# Side-chain replacements in a minibinder for 3-methyl-2-oxobutanoate hydroxymethyltransferase

Our target was a fungal 3-methyl-2-oxobutanoate hydroxymethyltransferase.

Target sequence: MLTAHDFPSASVADAAGMEMILVGDSLAMVALGMSDTSEVTLDEMIVHCRSVSRATQSAFTIGDLPMGSYEVSLEQALASAIRIIKEGRMQGVKLEGGKEMAPTIQKITTAGIPVVAHIGLTPQRQNALGGFRVQGKSKASAFRLLEDALSVQSAGAFMVVLEAVPPEVAQWVTSKLSIPTIGIGAGEGCSGQVLVQVDMSGNYPPGRFLPKFVKRYGDVWSESFKAIRQYRDEVKSRSYPAKEHTYPMSKEGLANFQEAVSQISRDDRNEEPQ

Starting binder sequence: MSRDFERNWRELGAAATPEERREIARLILEFGRDGLEELLALNEAAGDSSESILSLVERARRRMRAR

Co-folded model of the target and the binder:
């Protein structure tokens, strides 16, 4: 699984053979420049989902339910999920929460919409967790994580994301579930993995904080910077555009144009102030 | 889309046991949308035969691996 947030990012993920694409609410920060994921709205997520959908042929697509779109009632959550599917053209939805969200997950899955649950570190609940914290380090918190995992499975989730969980705990939870786990900062024992595309591809300005679990595979930002700088320099030097980037007149058309322009210049000299 | 994906998933999921749903999820994890579409095509071609969803998933997996 890999995130994408628009047509270009989804095109490359799909062409590279990613089996699943998540339109993640991380796009609030990495695509929209917001300070955290809590700022993005359902309407904005749908715009991005539609864009991603146009680019995907082979990948199974999941759209994130943003904070505020599913917490008020079971009916709100189902309505929001339906919008992601029908308006966003996604094939499933993702939402955060464990046992406390099981009734909400069940409401959505009973309507026939695939749900990916997300437990461990839940970014939408960052303030309630005391910021970024590894989840499941104690015996008690590990058992709560398993309880959450079993509850979301019973509610009908078809996969579950485990974020920022010790590898031994994630492996244990995976062994206890009948549905696949997708790890992010949870070690190799999960059934699959997910990362944010802009983080793992290096598509961000220098100085961006990356979580410990991110491996960077490229430097897209620097390649884009180099290309843009060269373009700018070539415009200033007039190296671009070259002749091949033009639509020249025919020889006859040019000759006619040049004669017409010369006649205008002669007429202007003859109309000196009178 | 989505070629009635929501309807097809709902119908297939309603007939599937928990074990079958788990294997469908694993097929999607391994092959994405293409794997699921192969399964849906095999299920449609099977009509009202007695072939189990587990059998259809295994056939889809084999076809996806063979290309």

Every structure and binding outcome here was predicted, and none was measured.

## 1. Met1Tyr

Let's begin at the binder's tip, where Met1 only grazed the target's Gln91. Met1Tyr is worth a look, because it didn't move predicted binding. The tyrosine found no lasting partner, and the starting design stayed in place.

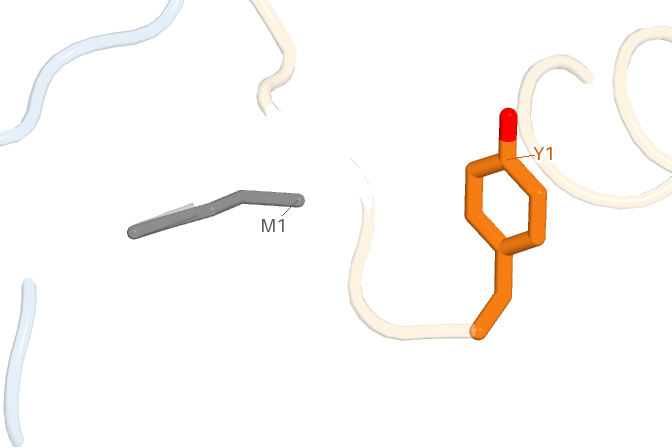
Met1Tyr, with the old binder overlaid on the new pose, the old side chain gray and the new orange; target residues, otherwise blue, are too distant to appear. These views use one predicted model apiece and draw its polar contacts as dashes; some don't hold up in repeat predictions, and the text doesn't count them.

## 2. Ile28Trp and Leu29Arg

Next came two replacements in the binder's second helix. Ile28 had rested against the target's Met20, Phe60 and Met159, and Leu29 against Met159, Pro180, Ile182 and Ser191. With Ile28Trp and Leu29Arg, the binder's predicted hold was far weaker.

No reliable pose emerged, and the pair was dropped. A bulky ring or a buried charge could each have disrupted this greasy patch, but we couldn't separate them.

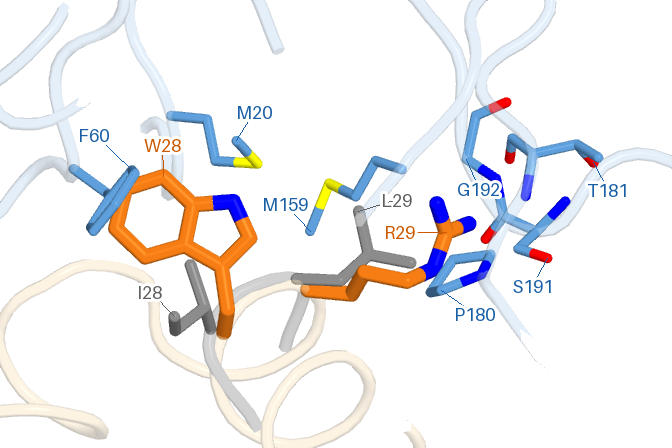
Ile28Trp and Leu29Arg, overlaid on the earlier pose beside target Met20, Phe60, Met159 and Pro180.

## 3. Arg22Ala

Earlier in that helix, Arg22 lay against the target's Ser178. By the predictions, Arg22Ala appeared to boost binding greatly, making this the best design so far.

Alanine touched both Ser178 and Ile179, although binder Leu29 lost contact with target Pro180. A small, uncharged side chain probably let the helix settle more comfortably against this target loop.

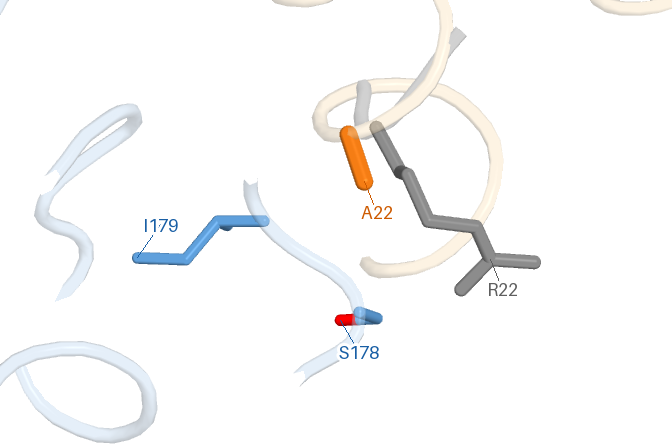
Arg22Ala beside target Ser178 and Ile179.

## 4. Arg3Glu

Now consider a charge reversal in the first helix, where Arg3 had no stable contact with the target. Arg3Glu probably made no difference to binding, as modelled. Glutamate found no partner either, and this variant was set aside.

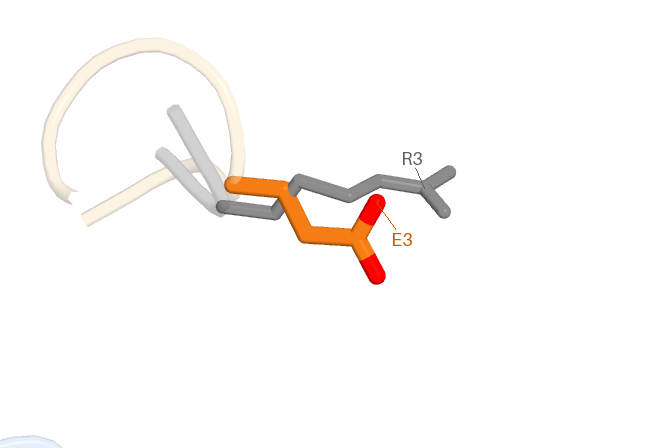
Arg3Glu, with no target residue near enough to draw.

## 5. Ala22Glu

Back to the binder's Ala22, which sat against target Ser178 and Ile179. Ala22Glu deserves a look, because it severely impaired predicted binding.

Glutamate kept only the Ser178 contact, and alanine stayed. Long side chains of both charges had now fared poorly here, suggesting a need for something small and neutral.

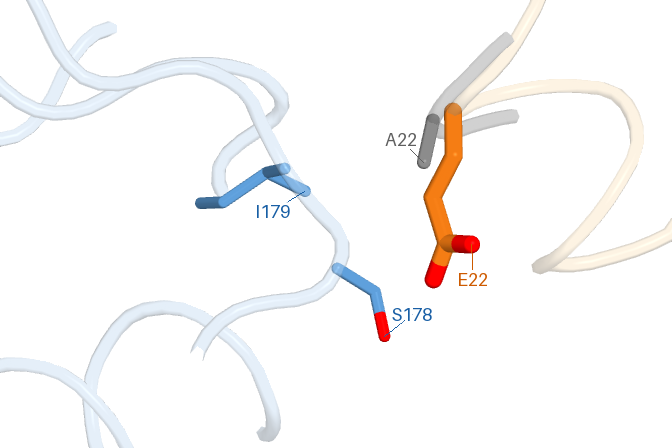
Ala22Glu beside target Ser178 and Ile179.

## 6. Leu29Phe and Glu30Gly

In the best design so far, Leu29 touched the target's Ile182 and Ser191, while Glu30 just brushed Glu19. In the variant with Leu29Phe and Glu30Gly, the computed hold was weaker, so neither was kept.

Notice that phenylalanine reached more of the target, adding Met159, Pro180 and Gly192. Yet binder Ala22, Ala25 and Ile28 all lost some packing. Perhaps the ring propped the helix away, or perhaps glycine destabilized it.

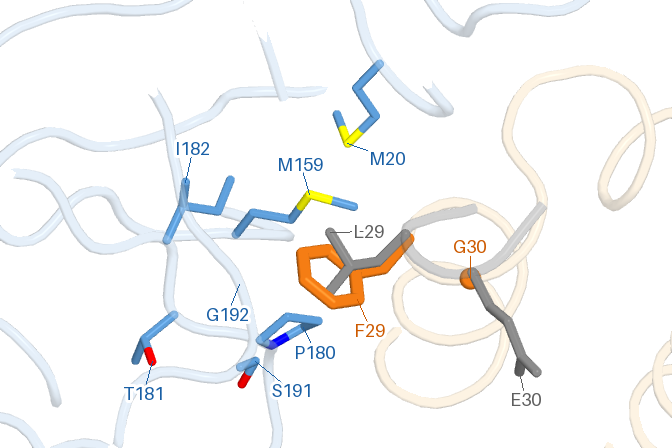
Leu29Phe and Glu30Gly, with target Met159, Pro180, Ile182, Ser191 and Gly192.

## 7. Arg3Glu and Gly13Tyr

Neither Arg3 nor Gly13, both in the binder's first helix, had a steady partner on the target. In the modelling, Arg3Glu with Gly13Tyr appeared to boost binding, and both entered the best design so far.

Tyr13 lay across the target's Gly112, Ile113 and Pro114. Nearby, binder Glu6 gained a salt bridge to target Arg89, and binder Trp9 gained packing against Phe60 and a hydrogen bond to the Gln91 backbone. Glu3 touched nothing and had been neutral alone, so the credit likely belonged to the ring covering that loop.

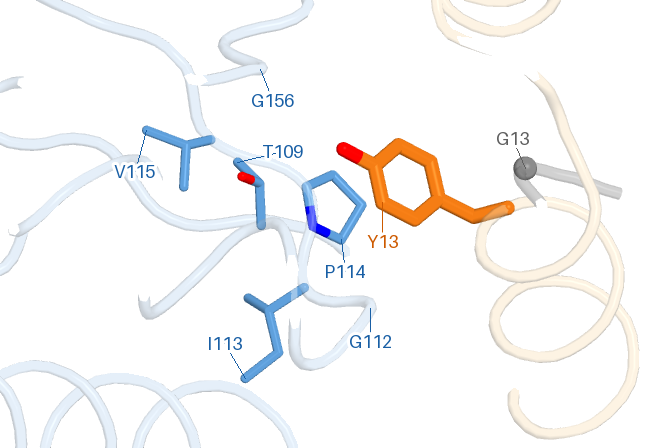
Gly13Tyr beside target Gly112, Ile113 and Pro114.

## 8. Tyr13Lys

What about lysine in place of that ring on the target's Gly112, Ile113 and Pro114? Judging by the prediction, Tyr13Lys probably impaired binding.

Lysine made a hydrogen bond to the Gly112 backbone but gave up the packing, and binder Phe5, Glu6 and Trp9 lost contacts too. A flexible, charged chain seemed a poor substitute for a flat ring, and tyrosine stayed.

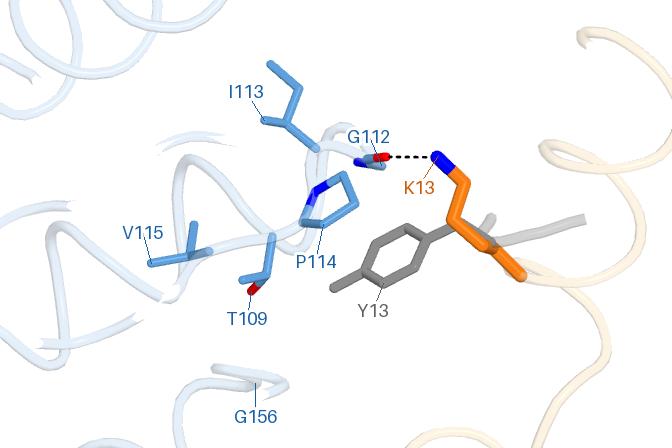
Tyr13Lys beside target Gly112, Ile113 and Pro114.

## 9. Ser55Asp

Over in the binder's fourth helix, Ser55 made no persistent target contact. Ser55Asp is worth a look, because it left predicted binding about where it was. Aspartate likewise stayed out of the interface, and was not carried forward.

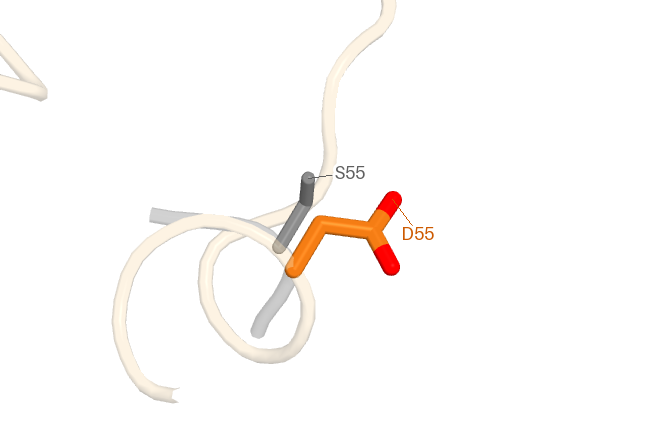
Ser55Asp, with no target residue near enough to draw.

## 10. Ala22Arg and Arg33Met

Binder Ala22 touched target Ser178 and Ile179. Arg33, in the binder's third helix, lay along the target loop from Thr56 to Ala59, hydrogen bonding to its backbone. With Ala22Arg and Arg33Met, the expected hold was weaker, and the variant was dropped.

Methionine kept the backbone-to-backbone bond with Ser58 and reached Phe60 and Gln91, but lost the bonds to Thr56 and Ala59. Arg22 still touched both Ser178 and Ile179. Because arginine had already fared poorly at position 22, we couldn't pin the decline on methionine.

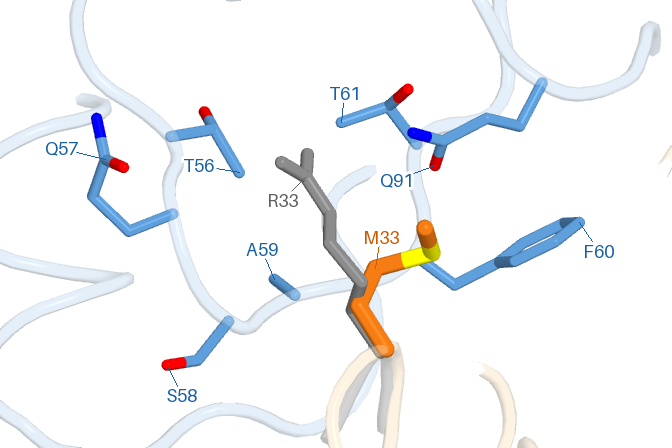
Arg33Met beside target Thr56, Gln57, Ser58, Ala59, Phe60 and Gln91.

## 11. Ile28Gly and Phe31Trp

In the second helix, Ile28 nestled against the target's Met20, Phe60 and Met159, while Phe31 skimmed Glu19. According to the computation, Ile28Gly with Phe31Trp appeared to compromise binding badly.

Glycine merely grazed Glu19 and Met20, and tryptophan hardly reached Glu19 and Ser58. Stripping away the isoleucine's hydrophobic packing was a plausible cause, though neither replacement was tested alone. Both were discarded.

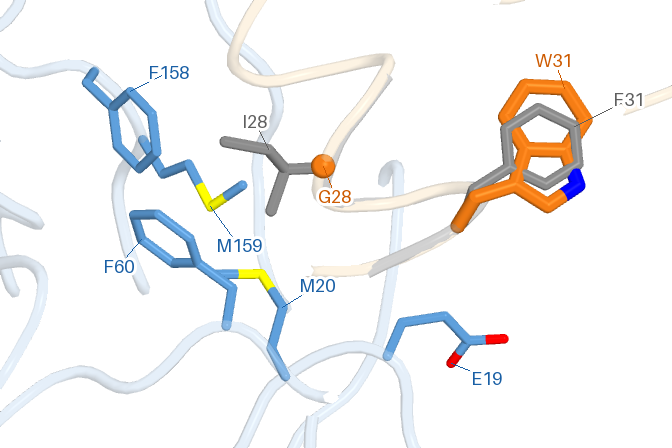
Ile28Gly and Phe31Trp, with target Glu19, Met20, Phe60 and Met159.

## 12. Tyr13Arg and Leu29Met

Binder Tyr13 covered target Gly112 through Pro114, and binder Leu29 by now touched Pro180, Ile182, Ser191 and Gly192. Tyr13Arg with Leu29Met probably impaired binding, and the predicted loss was large.

Arginine bonded to the Gly112 backbone and touched Pro114, while methionine traded Gly192 for Met159. Losing the ring or the leucine's branched shape might each have mattered, and neither replacement was kept.

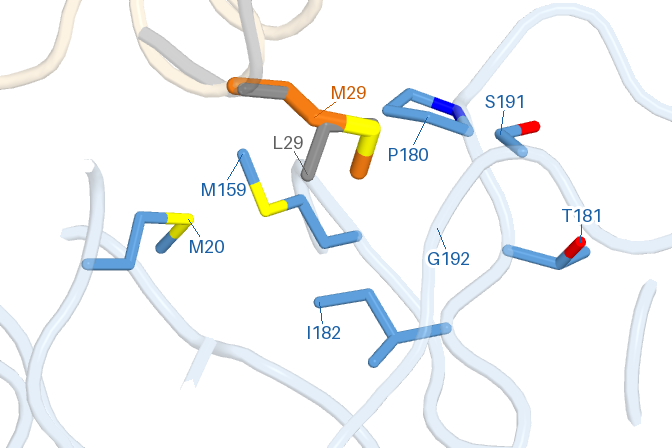
Leu29Met beside target Met159, Pro180, Ile182, Ser191 and Gly192.

## 13. Tyr13Arg

Here only the tyrosine on target Gly112, Ile113 and Pro114 was replaced. Tyr13Arg merits a look, because it impaired predicted binding, though less than the preceding pair had.

Arginine again bonded to Gly112 and touched Pro114, apparently covering the loop less well than tyrosine, which stayed. The milder decline suggested that Leu29Met had carried its own cost, one its contacts didn't readily explain.

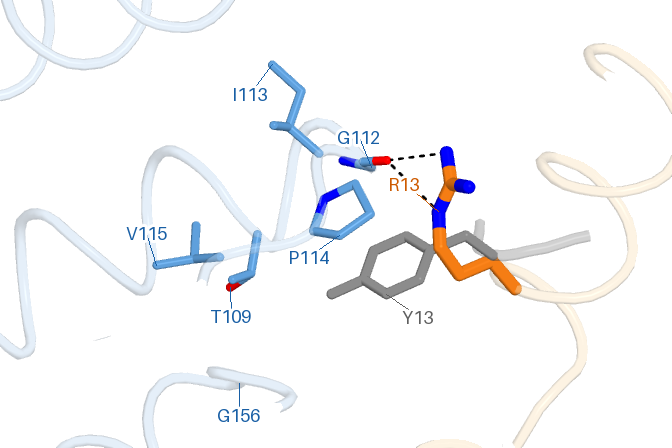
Tyr13Arg beside target Gly112, Ile113 and Pro114.

## 14. Tyr13Trp

The same tyrosine, spanning target Gly112 through Pro114, then became tryptophan. In the Tyr13Trp variant, the modelled hold was essentially unchanged, so tyrosine remained.

Tryptophan lay against Gly112, Pro114 and Phe158. Binder Phe5 lost its packing, Glu6 its salt bridge and Trp9 its hydrogen bond, just as with arginine. So the aromatic surface probably mattered more than those neighbouring contacts.

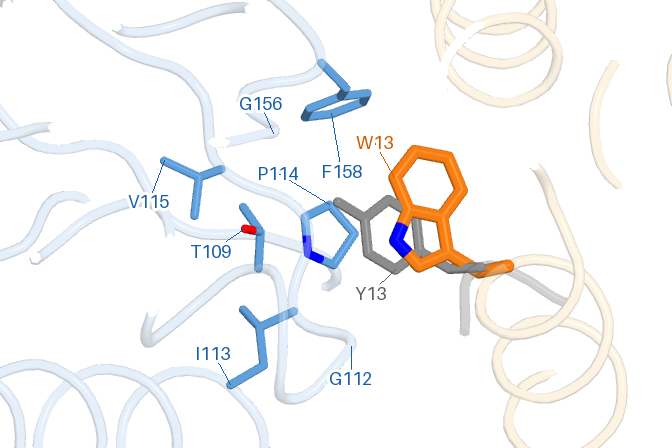
Tyr13Trp beside target Gly112, Pro114 and Phe158.

## What this target wants from a binder

The overall best was variant 7, carrying Arg3Glu, Gly13Tyr and Arg22Ala. It had a confidently modelled interface and far better predicted binding than the start.

Final sequence: MSEDFERNWRELYAAATPEERAEIARLILEFGRDGLEELLALNEAAGDSSESILSLVERARRRMRAR

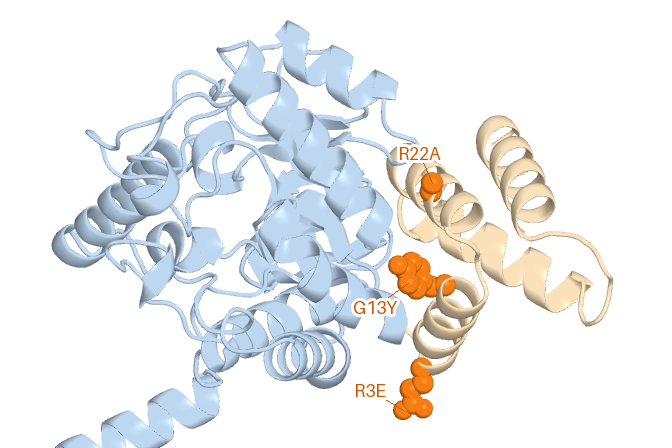
The final complex, with the target pale blue, the binder pale orange and the side chains changed from the start as orange spheres.

So what should you take home? The predictions favored a small, neutral residue at binder position 22, against target Ser178 and Ile179, and an aromatic ring at position 13, over Gly112 and Pro114. They also favored keeping the branched, hydrophobic Ile28 and Leu29 on the target surface around Met20, Phe60, Met159 and Ile182.

Binder Trp9, Ala25 and Leu36 added packing, while Arg26, Arg33 and Asp34 hydrogen bonded to target loops, though none of these was tested alone. Replacements at positions 1, 3 and 55 mattered little.

The predictions argued against long, charged side chains at 13 and 22 and, on the evidence of paired replacements, against disturbing 28 and 29.